Designing a minibinder for the ribonuclease P protein component

This site on the ribonuclease P protein component from Chromatiaceae poses a mixed chemical problem: a binder must cover exposed nonpolar side chains while accommodating the arginines, lysines and backbone groups around them. All structures and binding outcomes described here are computed predictions, not measurements.

Target sequence: MKQFGFTRLMRLVDPGDFKQIFAAGERVSSKAFTVLYHSNSLEYPRLGMAIPRKHFSRAVDRNRIKRLVRESFRQRQQVLGGRDLVVLSKPGINRHPNSDLLRCLERQWIGLVKQCSDS

Starting binder sequence: NPEDDEEELDAQFYHLMFDMSEMIRKGDLDAGKIRRSLEEIIRLVREAERLGVMSRTLEVLAFYSLPLYDELVARRRAAQ

Predicted structure:
């Protein structure tokens, strides 16, 4: 049973779920990303990405950031558990090298997991 | 490609939703900001129509109008 890849089931698509995340979700922020999250009733995480073209001068840079976020999410699926998450890029994100962006995401994943354990 | 255009539309929609939720959370909603949010919804709908993602257009309209409506109703009740 190999469900550790990024599949359509892990894509956040339902408007009601988005309303819950934006209305009641928690935030974890870094210099490059804002991560919104909210518990779901599933046994796996789902990801929405808000990485608009206007934050990049070239499409290749936007695609690189999208892959970076998907890969980081995919590797952390077990830790993220039953959470719905939205990752929003910040303006100026293209100024940061991949290693810094990955570090930001990793800290944000760890931070949101700690927040849940405090309740 | 059509999948990338849909993802771009999703990205713009999510940012609009985030900006709105932050205004609501901060209590920073006024007529000018509401008007600007509605204008952005219309722009997003027209872009979705141009790109041929009509189901996404309906989702944007429904999803965006509910938070504003709920907040306006709550503010009216609080003022009475």
């Amino acid at each position: 049973m190999k469900q550790f890849g990024f599949t359509r089931l892990m894509r956040l698509v339902d408007p009601g779920d988005f309303k819950q995340i934006f209305a009641a979700g928690e935030r974890v922020s870094s210099k490059a990303f804002t991560v919104l999250y909210h518990s779901n009733s599933l046994e796996y995480p789902r990801l929405g990405m808000a990485i608009p073209r206007k934050h990049f001068s070239r499409a290749v840079d936007r695609n690189r950031i999208k892959r970076l976020v998907r890969e980081s999410f995919r590797q952390r699926q077990q830790v993220l558990g039953g959470r719905d998450l939205v990752v929003l890029s910040k303006p100026g994100i293209n100024r940061h090298p991949n290693s810094d962006l990955l570090r930001c995401l990793e800290r944000q994943w760890i931070g949101l997991v700690k927040q849940c354990s405090d309740s | 490609n059509p999948e990338d255009d849909e993802e771009e539309l999703d990205a713009q929609f999510y940012h609009l939703m985030f900006d709105m939720s932050e205004m609501i959370r901060k209590g920073d909603l006024d007529a000018g900001k509401i008007r600007r949010s509605l204008e952005e919804i219309i722009r997003l709908v027209r872009e979705a129509e141009r790109l041929g993602v009509m189901s996404r257009t309906l989702e944007v309209l429904a999803f965006y109008s509910l938070p504003l409506y709920d907040e306006l109703v709550a503010r009216r009740r609080a003022a009475q």

The binder meets the target with helices 1 and 3. Each design changes the binder and is compared with the parent sequence, meaning the best one so far.

1. Problem: What does Asp5Glu in helix 1 do? Solution: The modelled interaction stays about the same. Both acids form a salt bridge with target Arg53, so this pairing appears to tolerate either length. The parent sequence is kept.

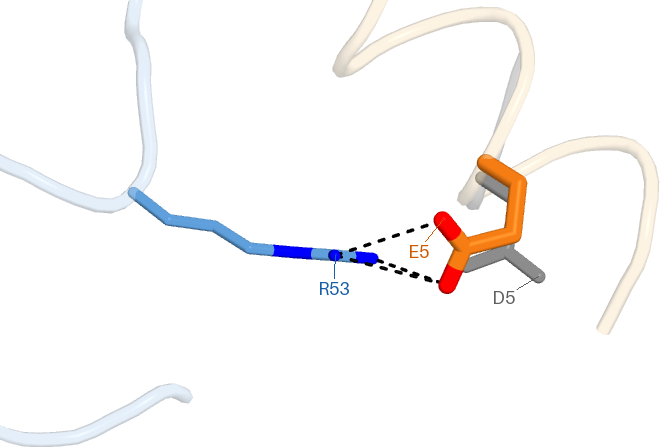
Asp5Glu beside target Arg53, with the old side chain gray, the new one orange and target residues blue. Each close-up shows one of several predicted models, with close polar atoms joined by dashes; only those that persist from model to model count as bonds in the text.

2. Problem: How does Glu8Trp/Phe18Met in helix 1 fare? Solution: The modelled interaction gets much weaker, and both changes are dropped. In the parent sequence, binder Glu8 lies against target Pro52 and Arg53, hydrogen-bonds to the Arg53 backbone and pairs with Arg62. Binder Phe18 nestles among target Phe22, Thr34, Leu36 and Leu88. The new design cannot be placed reliably, so its contacts are unknown and neither change can be blamed alone.

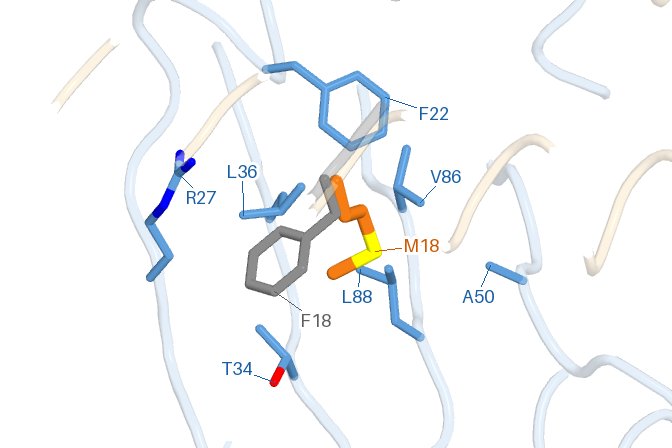
Phe18Met laid onto the parent sequence's pose, near target Phe22, Thr34, Leu36 and Leu88.

3. Problem: What follows from Phe63Ile in helix 3? Solution: The modelled interaction holds steady. Binder Phe63 rests on target Pro15 and Lys19, whereas isoleucine finds no lasting partner. Binder Tyr14 gains contact with target Phe22, which may offset the loss. Phenylalanine stays.

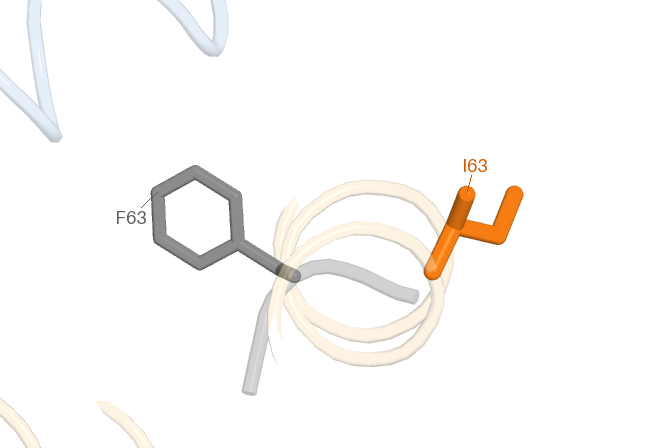
Phe63Ile, with the old binder laid onto the new pose and no target residue close enough to draw.

4. Problem: What is the effect of Val60Gly in helix 3? Solution: The modelled interaction gets much stronger, and this design becomes the parent sequence. Valine has no stable target contact, and glycine only grazes target Phe18. However, binder Leu61 now reaches target Phe18, and binder Tyr64 replaces binder Phe63 against target Pro15. Removing a branched side chain probably lets helix 3 settle differently against this nonpolar patch.

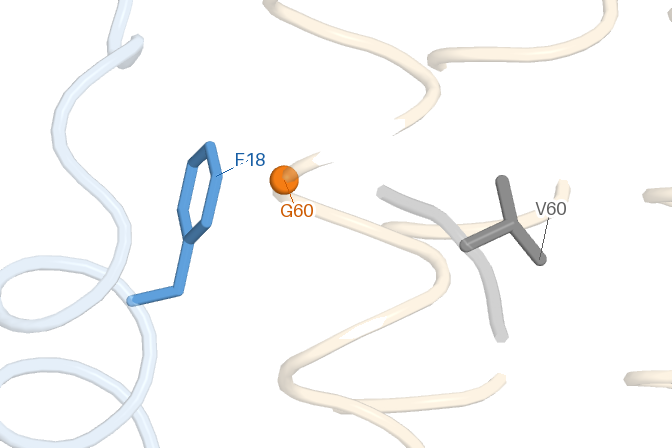
Val60Gly near target Phe18, with the old binder laid onto the new pose.

5. Problem: What happens with Ala11Ile in helix 1? Solution: The modelled interaction gets much weaker, so alanine remains. Its methyl group fits against target Ala50, Ile51 and Pro52, while isoleucine meets Met49 and Ile51. Despite some new contacts elsewhere, binder Asp5 loses its salt bridge to target Arg53, and binder Glu8 loses its hydrogen bond to that residue's backbone. The added bulk seems to displace the helix.

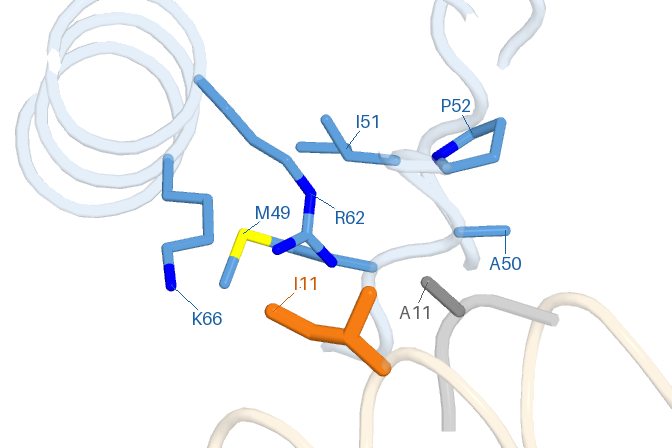
Ala11Ile among target Met49, Ala50, Ile51 and Pro52.

6. Problem: How does Ala11Leu compare with the parent sequence? Solution: A much weaker modelled interaction results, and the change is discarded. Leucine trades alanine's close fit for glancing contact with target Met49, Ile51 and Arg62. Binder Glu7 also loses target Lys66, and binder Tyr14 leaves target Ala50. With two differently branched side chains faring poorly, size is the likely limit.

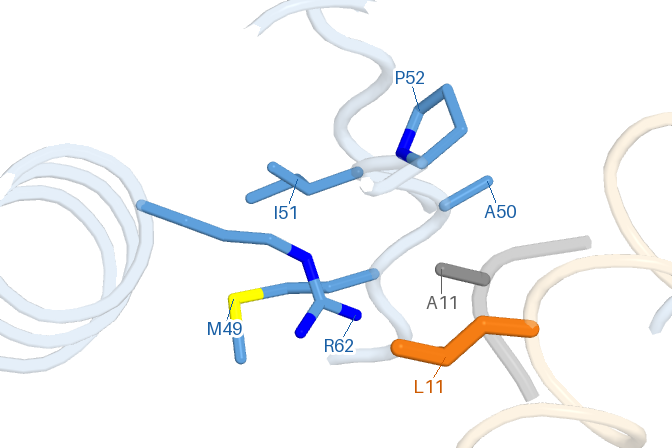
Ala11Leu beside target Met49, Ala50, Ile51, Pro52 and Arg62.

7. Problem: What comes of Met17Arg in helix 1? Solution: The modelled interaction gets weaker, and methionine is retained. Both side chains lie against target Phe22, but helix 3 contacts shift: binder Leu61 loses target Phe18, and binder Tyr64 gives up target Pro15 and Lys19 to binder Glu59 and Phe63. A positive charge may be ill suited to a nonpolar patch on an already basic target.

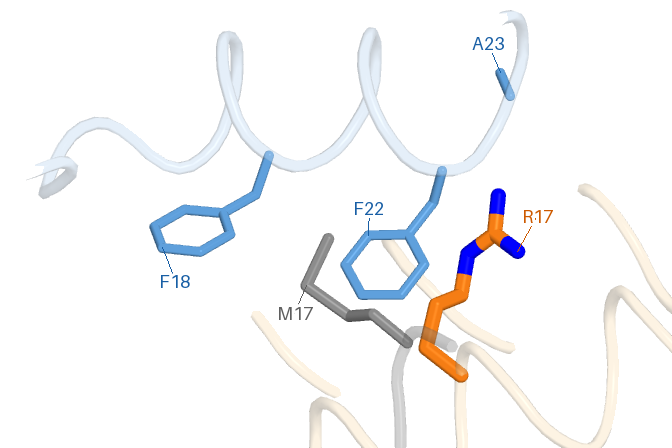
Met17Arg near target Phe18, Phe22 and Ala23.

8. Problem: What does Glu8Asp in helix 1 do? Solution: The modelled interaction gets stronger, and the change is carried forward. Aspartate keeps the packing and backbone hydrogen bond with target Arg53, leaves Pro52, and moves its salt bridge from Arg62 to Arg53. The shorter acid may be better placed to engage both the backbone and the charge of one residue.

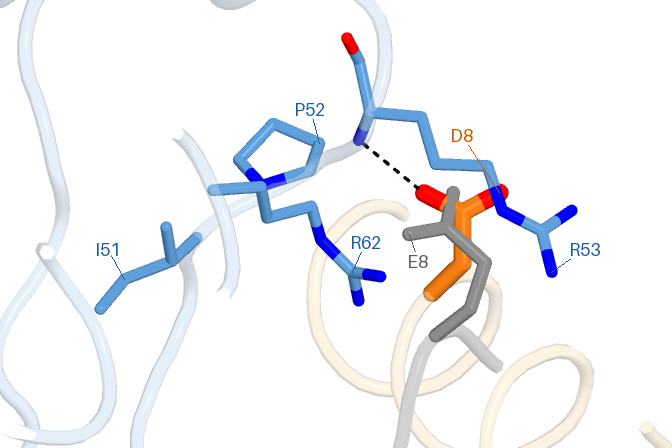
Glu8Asp beside target Ile51, Pro52, Arg53 and Arg62.

9. Problem: How does Phe18Ile/Leu61Met, in helices 1 and 3, fare? Solution: The modelled interaction gets much weaker, so the parent sequence stands. At binder position 18, isoleucine retains target Phe22, Leu36 and Leu88 but lacks the ring's contacts with Arg27 and Thr34. Binder Met61 meets target Phe18 as leucine does. Reduced coverage at position 18 is a plausible cause, though this design alone cannot separate the changes.

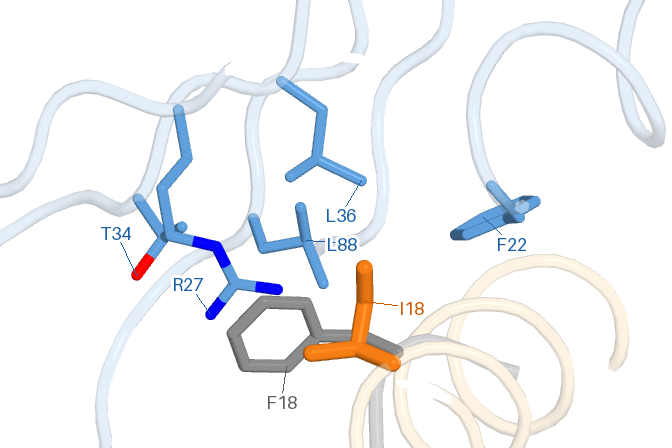
Phe18Ile among target Phe22, Arg27, Thr34, Leu36 and Leu88.

10. Problem: What is the result of Ala74Arg in helix 3? Solution: The modelled interaction is essentially unchanged. Neither residue makes lasting contact with the target, so the new charge is probably too remote to matter. The change is not kept.

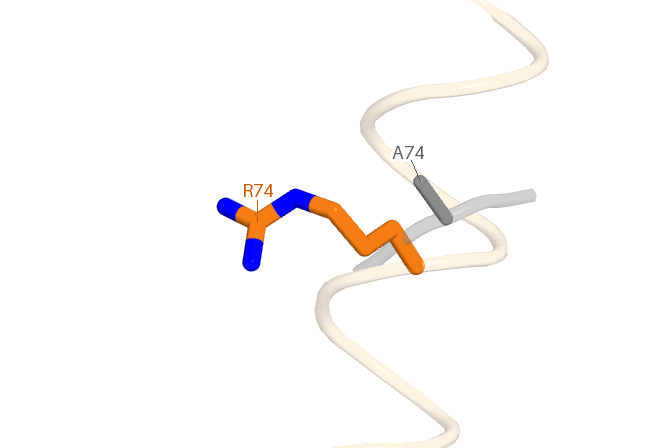
Ala74Arg, with no target residue close enough to draw.

11. Problem: What happens with Glu6Arg in helix 1? Solution: The modelled interaction remains comparable, and the parent sequence stays. Neither side chain consistently engages the target in this comparison. Binder Asp4 loses its salt bridge with target Lys66, apparently at little cost.

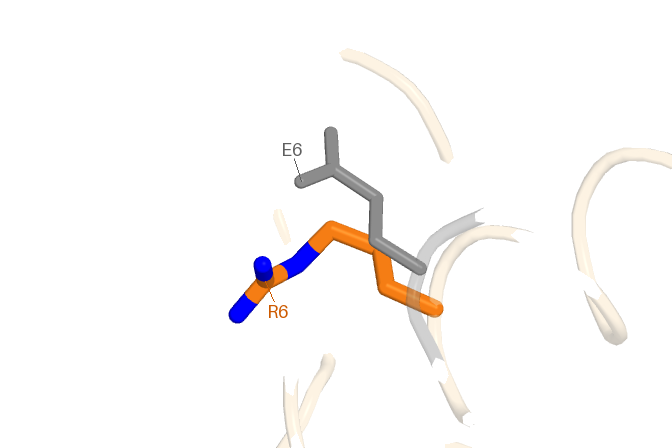
Glu6Arg, with no target residue within drawing range.

12. Problem: What follows from Gly32Asp/Leu38Arg in helix 2? Solution: There is no clear shift in the modelled interaction. Both positions lack stable target contacts before and after, consistent with helix 2 lying outside the interface. Neither change is adopted.

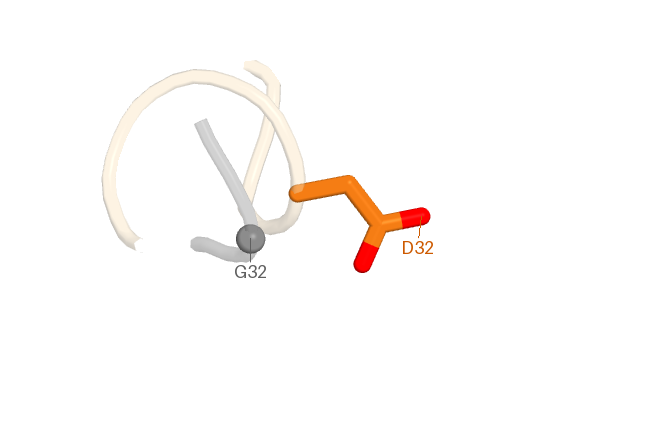
Gly32Asp, with no target residue near enough to show.

13. Problem: What does Leu61Gln in helix 3 do? Solution: The modelled interaction stays level, and the parent sequence is unchanged. Leucine leans on target Phe18, while glutamine leans on target Pro15. One packing contact seems to substitute for the other, despite glutamine's polar tip.

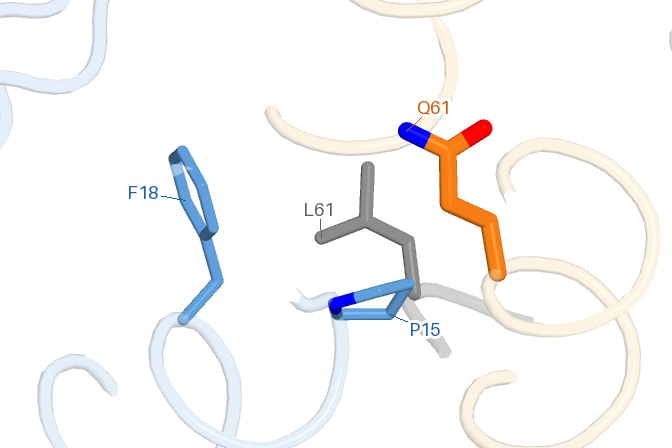
Leu61Gln near target Pro15 and Phe18.

14. Problem: How does Leu61Met fare by itself? Solution: The modelled interaction is about as strong as before, and the change is not kept. Methionine preserves leucine's contact with target Phe18, which binder Met17 now also touches. This tolerance points to Phe18Ile as the likely liability in design 9.

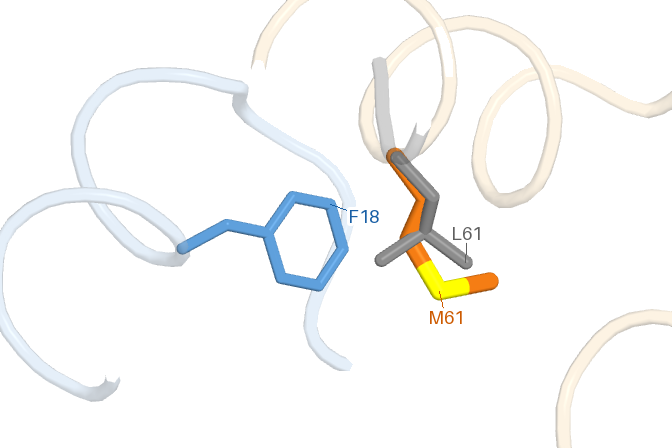
Leu61Met beside target Phe18.

15. Problem: What is the effect of Leu61Gln/Pro67Met in helix 3? Solution: The modelled interaction gets stronger, and both changes enter the parent sequence. Binder Gln61 keeps leucine's contact with target Phe18, and binder Met67 brushes target Pro15 where proline had no stable partner. Binder Met17 and Tyr64 gain target Phe18 as binder Tyr14 loses it, and Tyr64 also exchanges target Gly16 for Phe22. Since Leu61Gln alone is neutral, Pro67Met appears responsible, by itself or together with glutamine. Replacing proline may relax the helix and reposition binder Tyr64.

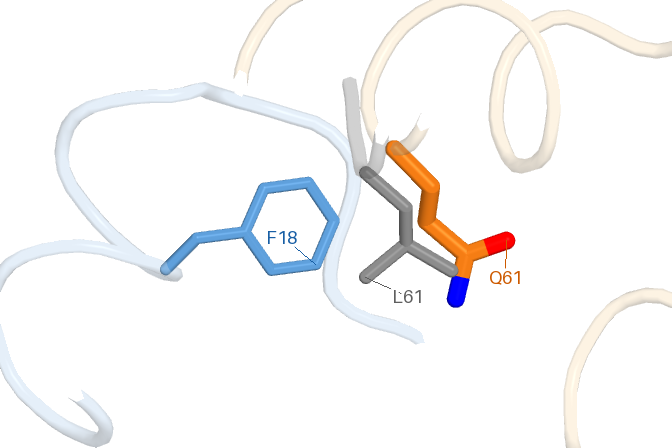
Leu61Gln beside target Phe18.

16. Problem: What comes of Asp10Glu in helix 1? Solution: The modelled interaction gets stronger, and the change is kept. Both acids pair with target Arg11, but binder Glu7 now adds a salt bridge to target Arg70, and binder Tyr14 gains target Phe18 and Gly48. The longer side chain may maintain its ion pair while letting the helix sit more favorably.

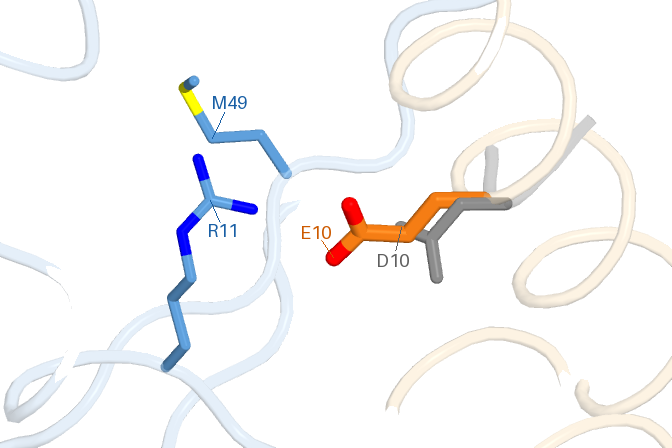
Asp10Glu near target Arg11 and Met49.

The best design overall is design 16, which carries Glu8Asp/Asp10Glu/Val60Gly/Leu61Gln/Pro67Met. Its modelled interaction is much stronger than the starting binder's, and its interface is predicted with confidence.

Final sequence: NPEDDEEDLEAQFYHLMFDMSEMIRKGDLDAGKIRRSLEEIIRLVREAERLGVMSRTLEGQAFYSLMLYDELVARRRAAQ

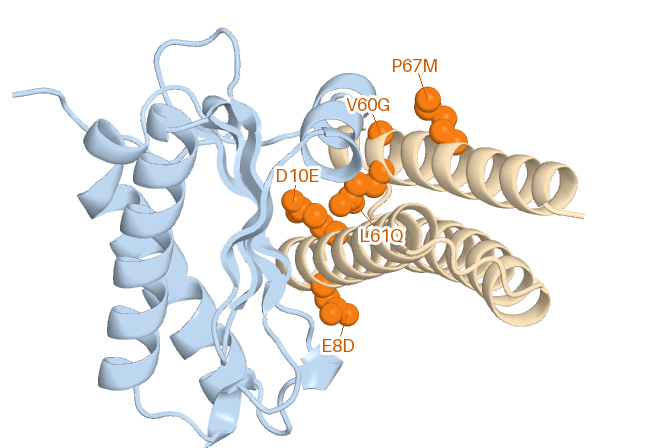
The whole final complex, with the target pale blue, the binder pale orange and side chains that differ from the start as orange spheres.

For this target, the predictions favor an acidic start to helix 1. Binder Asp4, Asp5, Glu6, Glu7, Asp8 and Glu10 pair with the basic group formed by target Arg11, Arg53, Arg62, Lys66 and Arg70. Length matters selectively: aspartate is preferred at binder position 8 and glutamate at 10, while either serves at 5.

Further along, they favor a small residue followed by large rings. Binder Ala11 fits against target Ala50, Ile51 and Pro52, binder Tyr14 and Phe18 cover the nonpolar surface around target Phe22, and binder His15 hydrogen-bonds to the backbone of target Ala50 and Ser89. Binder Tyr14 and His15 are never varied, so their importance is inferred from contacts alone. In helix 3, the predictions favor Gly60 and the Gln61/Met67 pair, with binder Tyr64 lying across target Pro15, Phe18, Lys19 and Phe22. They disfavor bulk at binder position 11, arginine in place of Met17 and, most likely, loss of the aromatic ring at binder position 18.